User: The target is a Panacea domain-containing protein from an unclassified Arthrobacter, possibly just one domain of it.

Target sequence: MANVHDVAAYIISRSGNMSTMKLQKLCYYSQGWHLAWEGKPLFGADIEAWRLGPVVRSLYSHHRRRVSVDVWPQGDGSKLNPVERSVIDDVLLTYGGMSGLQLSELTHQERPWLKARGKARPSDSSSEVIPVSDIKEHFVEIAAQENGNDELLNWL

Starting minibinder: MKLKEALELAEEFLERIGYPFDKSLSKLAEKVKKSEIIKILENLKIDTSDDELNMLFESVIEEIKKE

Predicted starting complex, target first:
Amino acid sequence: MANVHDVAAYIISRSGNMSTMKLQKLCYYSQGWHLAWEGKPLFGADIEAWRLGPVVRSLYSHHRRRVSVDVWPQGDGSKLNPVERSVIDDVLLTYGGMSGLQLSELTHQERPWLKARGKARPSDSSSEVIPVSDIKEHFVEIAAQENGNDELLNWL
Amino acid sequence: MKLKEALELAEEFLERIGYPFDKSLSKLAEKVKKSEIIKILENLKIDTSDDELNMLFESVIEEIKKE
């Protein structure tokens, strides 16, 4: 299981300078797809259901001092294994062209964030943890839709 | 993303989370330079202690600088 700071460092090293909102959402999507492909979390840090989408609080505490991020000194992307890097590279291919604003909007339409918000109004502050099981369920479902032929393979 | 698209999305977020503006920044952007919009956003950052609003304004500034 990777350290989330190493994940953040890897993302920035591959994509260059980005807004902190974009970094946060790319870390969230990296966790989700790793759960779908590998069946286990990429990182152990909690993800919280903030008003503007999922946030890794331990990352947030380190970027409050910066306008944007072009390097993440708290982590070392070379510590990631080849599978972890491959999952993140696929996430960057899928989502890396989207802005942090667009990614935030996308997370507002998805079940893990919506469910963790529960009865909270859109204006309500919340630090409710998004359960890993809810994240996994959502991304496994998306992966199954993209691999529609898997249903045919399961007829046996 | 384009300047107008970024400002419109930010305005939708602000309205959704209970912080609507009296005047539209996306409409103002039709009449003033990008550098003036950036100054307004920087001042809004300085005036607020809300961490999520700061992240929103930072994200908008970064997107319009890329344009």

Expert: Every structure and outcome discussed here is computed, not measured.

User: What does L9K+Y19F+S59A do to predicted affinity? The binder's L9 rests on target L101, Y19 grazes target R51, and S59 meets target M21 and L101.

Expert: Lowers it, so the starting design remains the template. A59 keeps the serine's partners, but F19 has no lasting contact and K9 only brushes L101. A charge beside that leucine is a plausible cause, though the substitutions are not separated here.

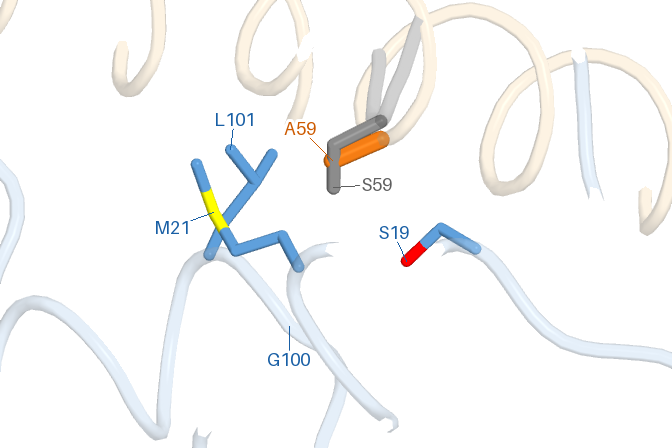
S59A near target M21 and L101, with the old side chain in gray, the new one in orange and target residues in blue. Dashes in these pictures mark polar contacts in a single prediction; the text follows the consensus of the predictions, so the two can differ.

User: Report the expected outcome of E52D+L56R+S59E. Binder E52 lies against target W50, R51 and L52, hydrogen-bonding to the backbone of the latter two and forming a salt bridge with R51. Binder L56 skims target M21, L52 and L101, near S59.

Expert: Likely severely impaired. No reliable bound arrangement emerges, so the new contacts are unknown. Charges at 56 and 59 would face a greasy patch, which may explain it, but the shorter acid at 52 could also contribute.

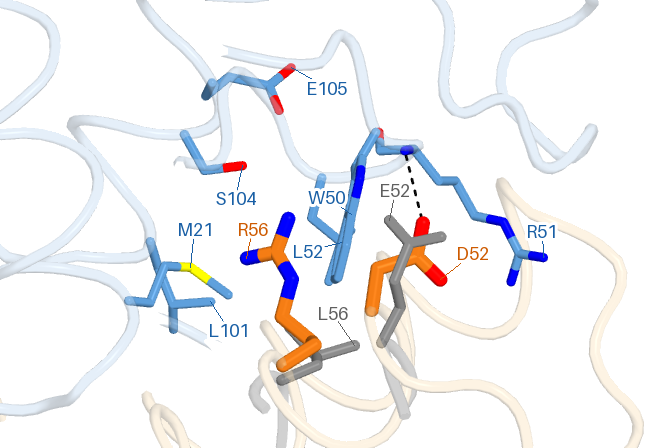
E52D and L56R with target M21, W50, R51, L52 and L101.

User: Is L9K alone, replacing the leucine against target L101, predicted to bind worse than the template?

Expert: Yes, far worse, with no trustworthy placement on the target. Lysine probably suits this hydrophobic contact poorly. Why it does less harm alongside Y19F+S59A is unclear.

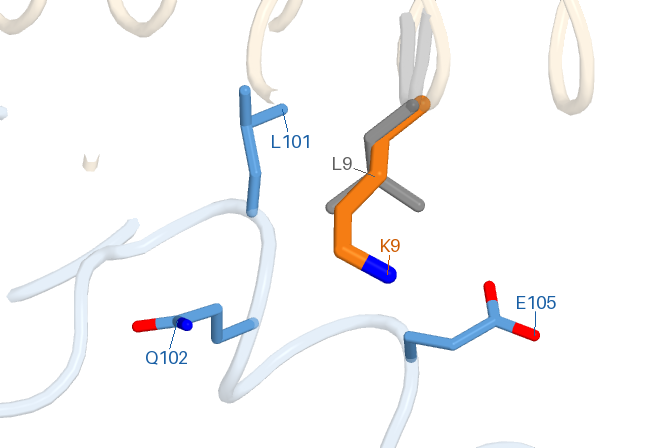
L9K with target L101, Q102 and E105.

User: Give me a call on L9E, at that same contact with target L101: keep, cut or indifferent?

Expert: Cut; predicted binding worsens. E9 only grazes target L101 and Q102. Binder I17 also comes away from target R51 and L52, and S59 from L101. Since either charge hurts, the site seems to need a nonpolar side chain.

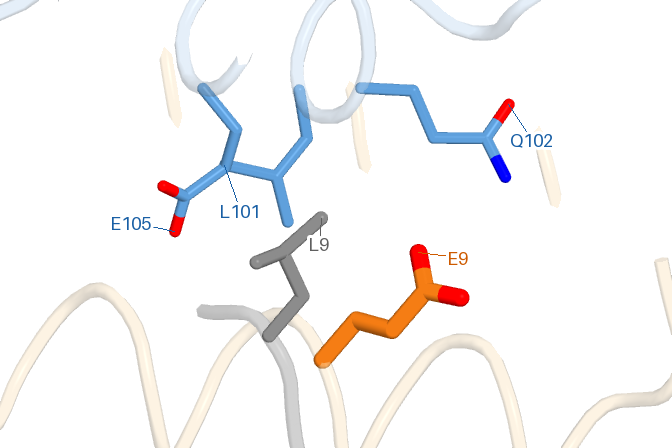
L9E beside target L101, Q102 and E105.

User: Binder E58, in helix 4, leans on target V67. What does E58N do to modelled affinity?

Expert: Raises it greatly, and this design becomes the template. N58 keeps the V67 contact and adds a hydrogen bond to the backbone of target R66. Unlike glutamate, asparagine can donate a hydrogen bond as well as accept one, and its short reach probably suits this loop.

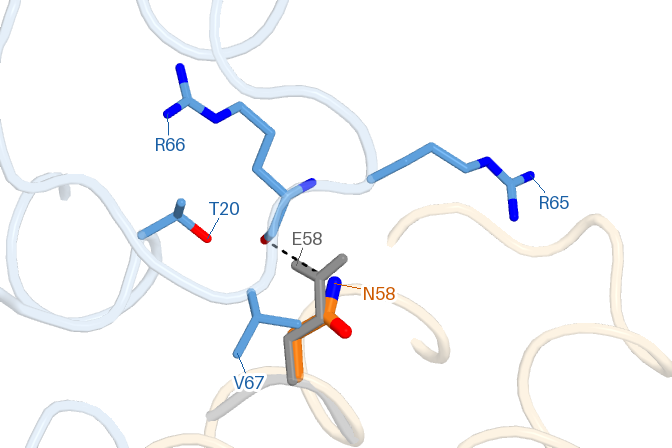
E58N beside target R65, R66 and V67.

User: Report the expected outcome of L9G. Binder L9 now touches target L101, Q102 and E105.

Expert: Likely much impaired. G9 hardly reaches L101 or E105, and binder R16 loses its hydrogen bond to target H108. Glycine removes the nonpolar bulk and may also loosen helix 1, so merely avoiding charge seems insufficient.

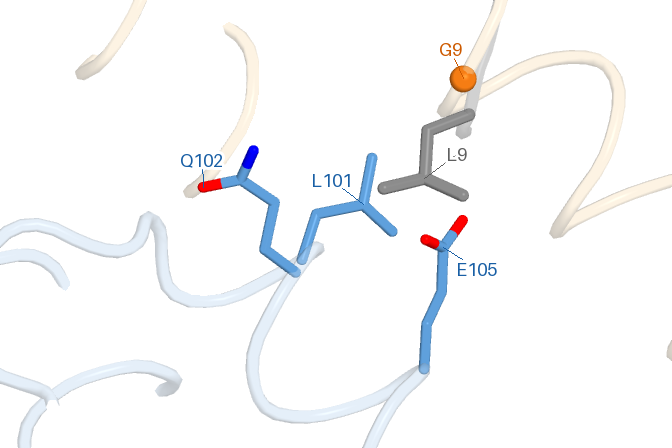
L9G with target L101, Q102 and E105.

User: Binder E62 hydrogen-bonds to target N17 and touches S19. Is E62F predicted to bind worse than the template?

Expert: No, better, and it is carried forward. F62 gives up that bond but spreads across target N17, M18, S19 and S68, while binder N58 gains a hydrogen bond to the backbone of target R65. A broad ring probably covers these loops better than a flexible acid.

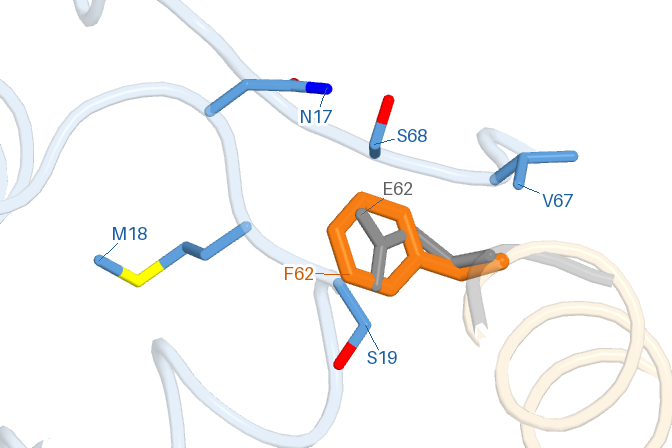
E62F against target N17, M18, S19 and S68.

User: Keep, cut or indifferent on N54E? Binder N54 lies along target R65.

Expert: Indifferent; predicted binding is flat, and the template stays. E54 touches R65 without forming a salt bridge, and binder D51 loses its own bridge to that arginine. The extra acid appears to bring no net benefit.

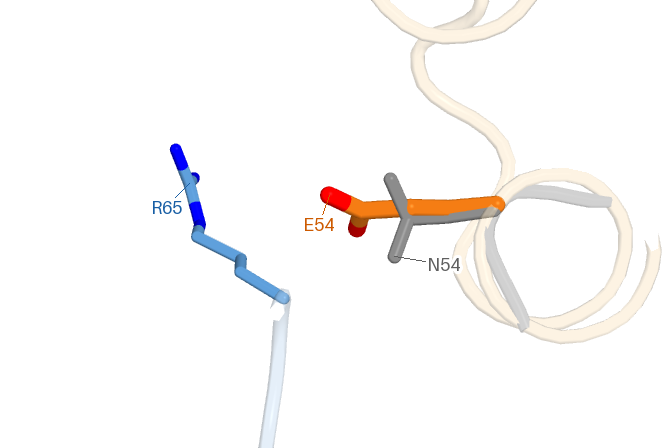
N54E next to target R65.

User: What does L9M+F21S+K65R do to predicted affinity? Binder L9 contacts target L101, Q102 and E105, while F21 and K65 have no stable target partners.

Expert: Raises it, so all three enter the template. M9 holds L101 and Q102, and binder F13 now reaches L101 too. S21 stays off the target, and the binder's new R65 just brushes target V67. Methionine preserves the nonpolar bulk that position 9 seems to need, but no single substitution can be credited.

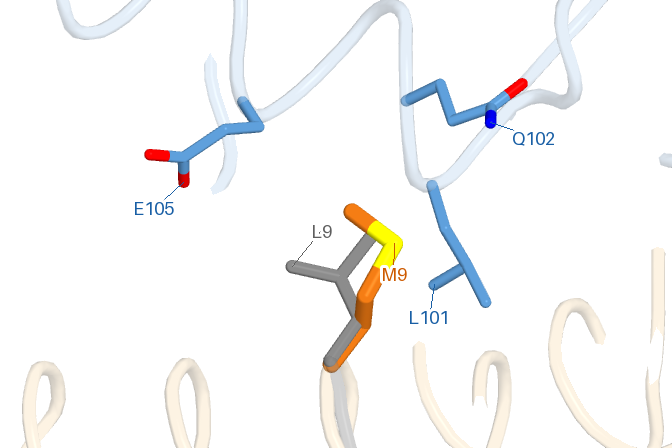
L9M with target L101, Q102 and E105.

User: Report the expected outcome of E52D+N54E+M55W. Binder E52 grips target W50, R51 and L52, N54 touches target R65, and M55 sits against target W50 and Y60.

Expert: Likely comparable, so the template is unchanged. D52 keeps the R51 salt bridge but loses the backbone hydrogen bonds and W50. E54 forms a salt bridge with R65. W55 hydrogen-bonds to target T20 and extends to M21, Q24, L52, V55 and H63, while binder D51 leaves Y60. Gains and losses may cancel.

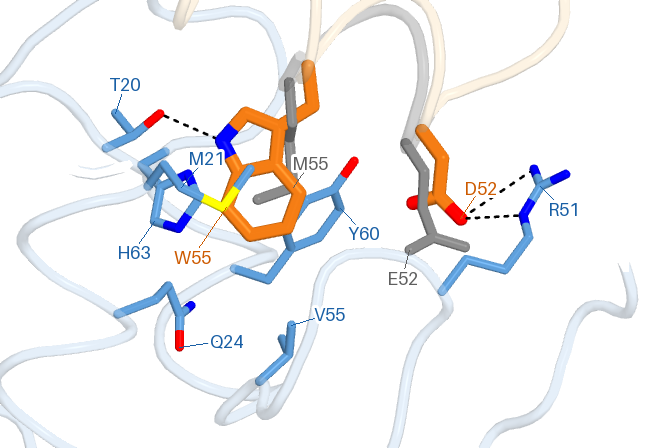
M55W and E52D with target T20, M21, Q24, R51 and Y60.

User: Is I17W+E52V+S59L predicted to bind worse than the template? Binder I17 touches target R51 and L52, E52 hydrogen-bonds to their backbone and pairs with R51's charge, and S59 meets target M21 and L101.

Expert: Yes, far worse. W17 trades L52 for target W113, V52 retains only nonpolar contact with R51 and L52, and L59 keeps the serine's partners. Losing the acid at 52 is a plausible cause, although crowding by either larger residue could matter too.

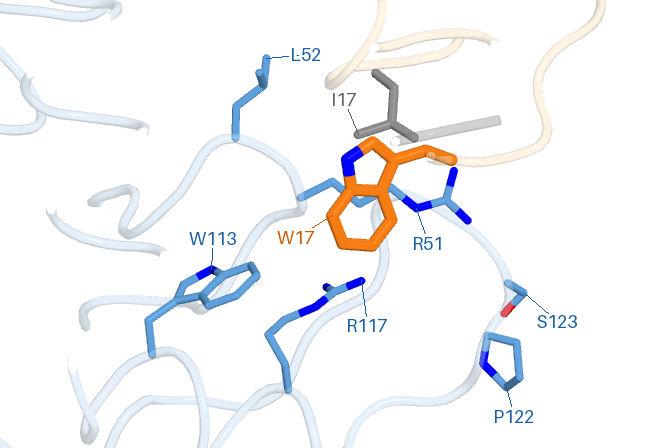
I17W with target R51, L52 and W113.

User: What is your call on M55W alone, replacing the methionine against target W50 and Y60?

Expert: Indifferent; modelled binding holds level, and M55 stays. Tryptophan again hydrogen-bonds to target T20 and touches a much wider area. However, binder D51 loses its hydrogen bond to target Y60, and N58 its bond to the target R66 backbone. The ring seems to fit at its neighbors' expense.

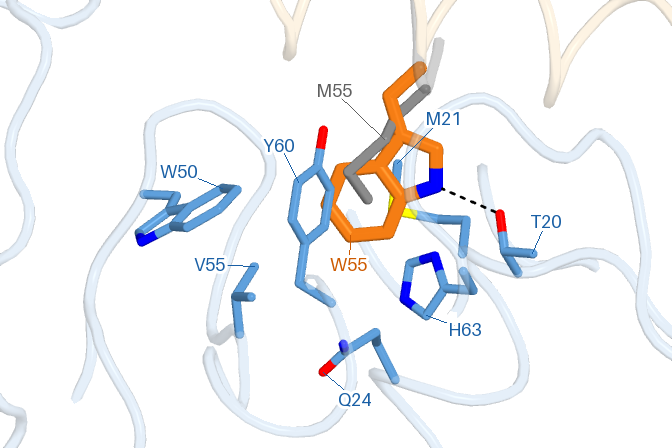
M55W among target T20, M21, Q24, W50, Y60 and H63.

User: What does E5R+F13L+E63A do to expected affinity? Binder E5 grazes target Q102, F13 covers target L52, L101, S104, E105 and H108, and E63 touches target S99.

Expert: Lowers it, so none is adopted. R5 makes no lasting contact, L13 misses S104 and H108, and A63 leaves S99, only skimming L101. Binder E12 also ends up near the like-charged target E105. These changes may add up, but none is isolated.

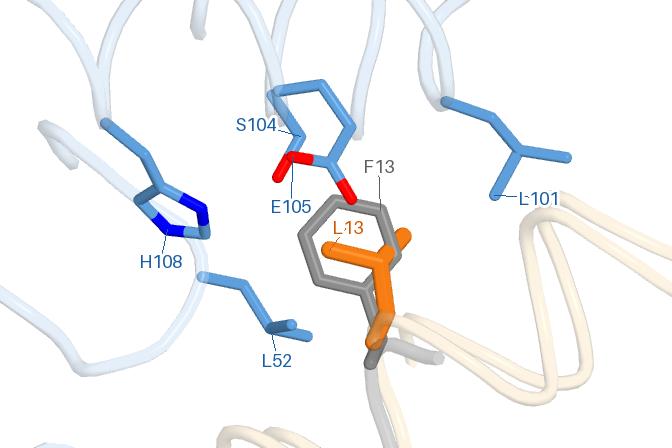
F13L with target L52, L101, S104, E105 and H108.

User: Report the expected outcome of N54E on the current template, where binder N54 still touches target R65.

Expert: Likely comparable, and N54 is retained. E54 makes the same contact, with no salt bridge. Placing an acid near an arginine apparently does not guarantee a useful pairing.

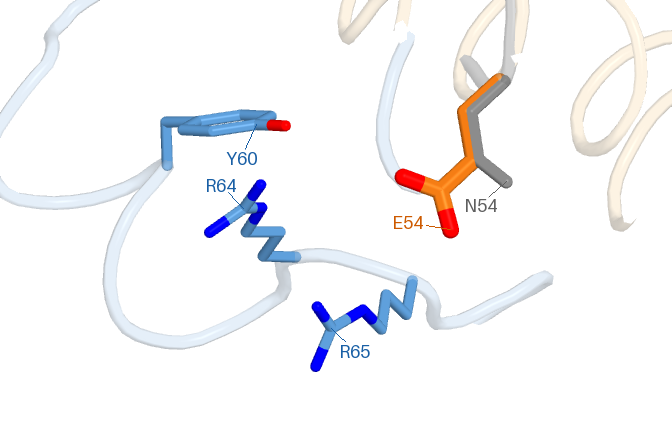
N54E near target Y60, R64 and R65.

User: Binder A6 makes only glancing contact with target L101. Is A6S predicted to bind worse than the template?

Expert: No, it is equivalent, and the template stands. S6 is just as peripheral, though binder M1 regains target S99 and L101. A small hydroxyl is probably tolerated because this position contributes so little surface.

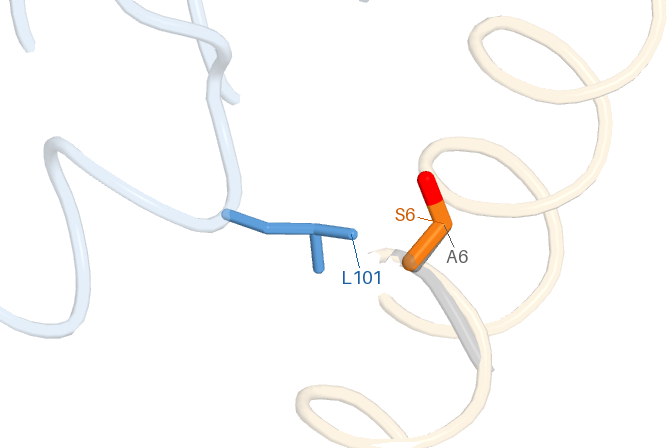
A6S near target L101.

User: Keep, cut or indifferent on F62Y? Binder F62 lies across target N17, M18, S19 and S68.

Expert: Indifferent; predicted binding is flat, so F62 remains. Y62 hydrogen-bonds to N17, including its backbone, and also reaches target V67. The ring probably provides the benefit, with the new bonds merely repaying the water that the hydroxyl gives up.

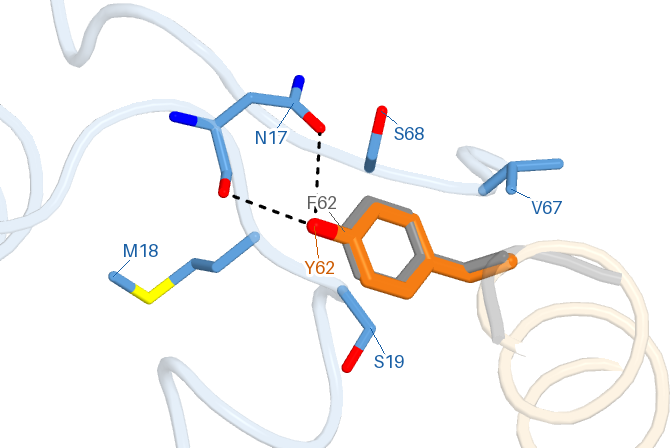
F62Y against target N17, M18, S19, V67 and S68.

User: What does F13M+D51P+S59A do to predicted affinity? Binder F13 spans target L52, L101, S104, E105 and H108. D51 hydrogen-bonds to target Y60 and forms a salt bridge with R64, and S59 meets target M21 and L101.

Expert: Nothing meaningful, and the template is kept. M13 touches only L101 and E105, P51 rests on Y60 without either polar bond, and A59 keeps the serine's contacts. Binder M9 gains target E105, and M55 gains target H63, which may compensate. Neither the ring at 13 nor the acid at 51 looks indispensable in this combination.

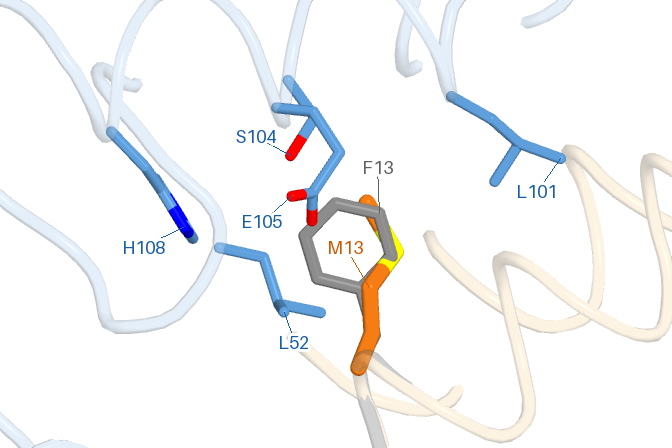
F13M with target L52, L101, S104, E105 and H108.

User: Which design is best overall?

Expert: The one carrying L9M+F21S+E58N+E62F+K65R. It is predicted to bind far better than the start, with a confidently modelled interface.

Final sequence: MKLKEALEMAEEFLERIGYPSDKSLSKLAEKVKKSEIIKILENLKIDTSDDELNMLFNSVIFEIRKE

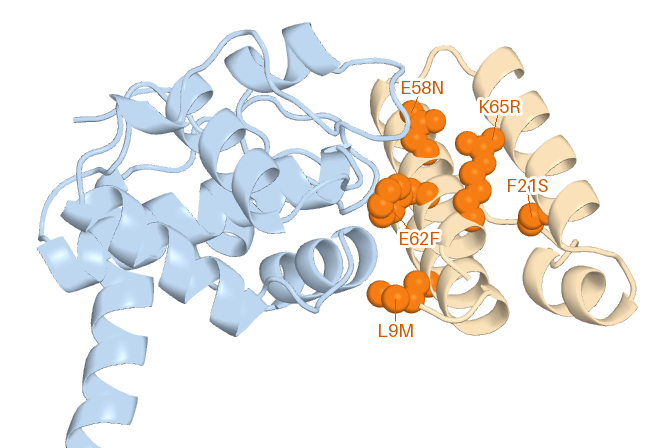
The final complex, with the target in pale blue, the binder in pale orange and side chains that differ from the start as orange spheres.

User: What does this target want from a binder?

Expert: The predictions favor nonpolar cover for target L101, supplied by binder positions 9 and 13 in helix 1 and V60 in helix 4. Position 9 suits leucine or methionine, and position 13 suits phenylalanine, with methionine tolerated in one combination. A small serine or alanine fits at 59.

The clearest individual gains come from asparagine at binder position 58, bonding to the target backbone at R66, and an aromatic ring at 62, covering target N17 to S19 and S68. The favored design also keeps an acid at 52 and I17 against target R51, and pairs binder R16 with target E105 and H108, though none of these is tested alone.

Avoid charge or glycine at binder position 9. Be wary of charges at 56 and 59, and of losing the acid at 52 while enlarging 17 and 59, although those warnings rest on combined substitutions. Glutamate at 54, tryptophan at 55 and a hydroxyl on the ring at 62 bring no predicted gain, even where they add contacts.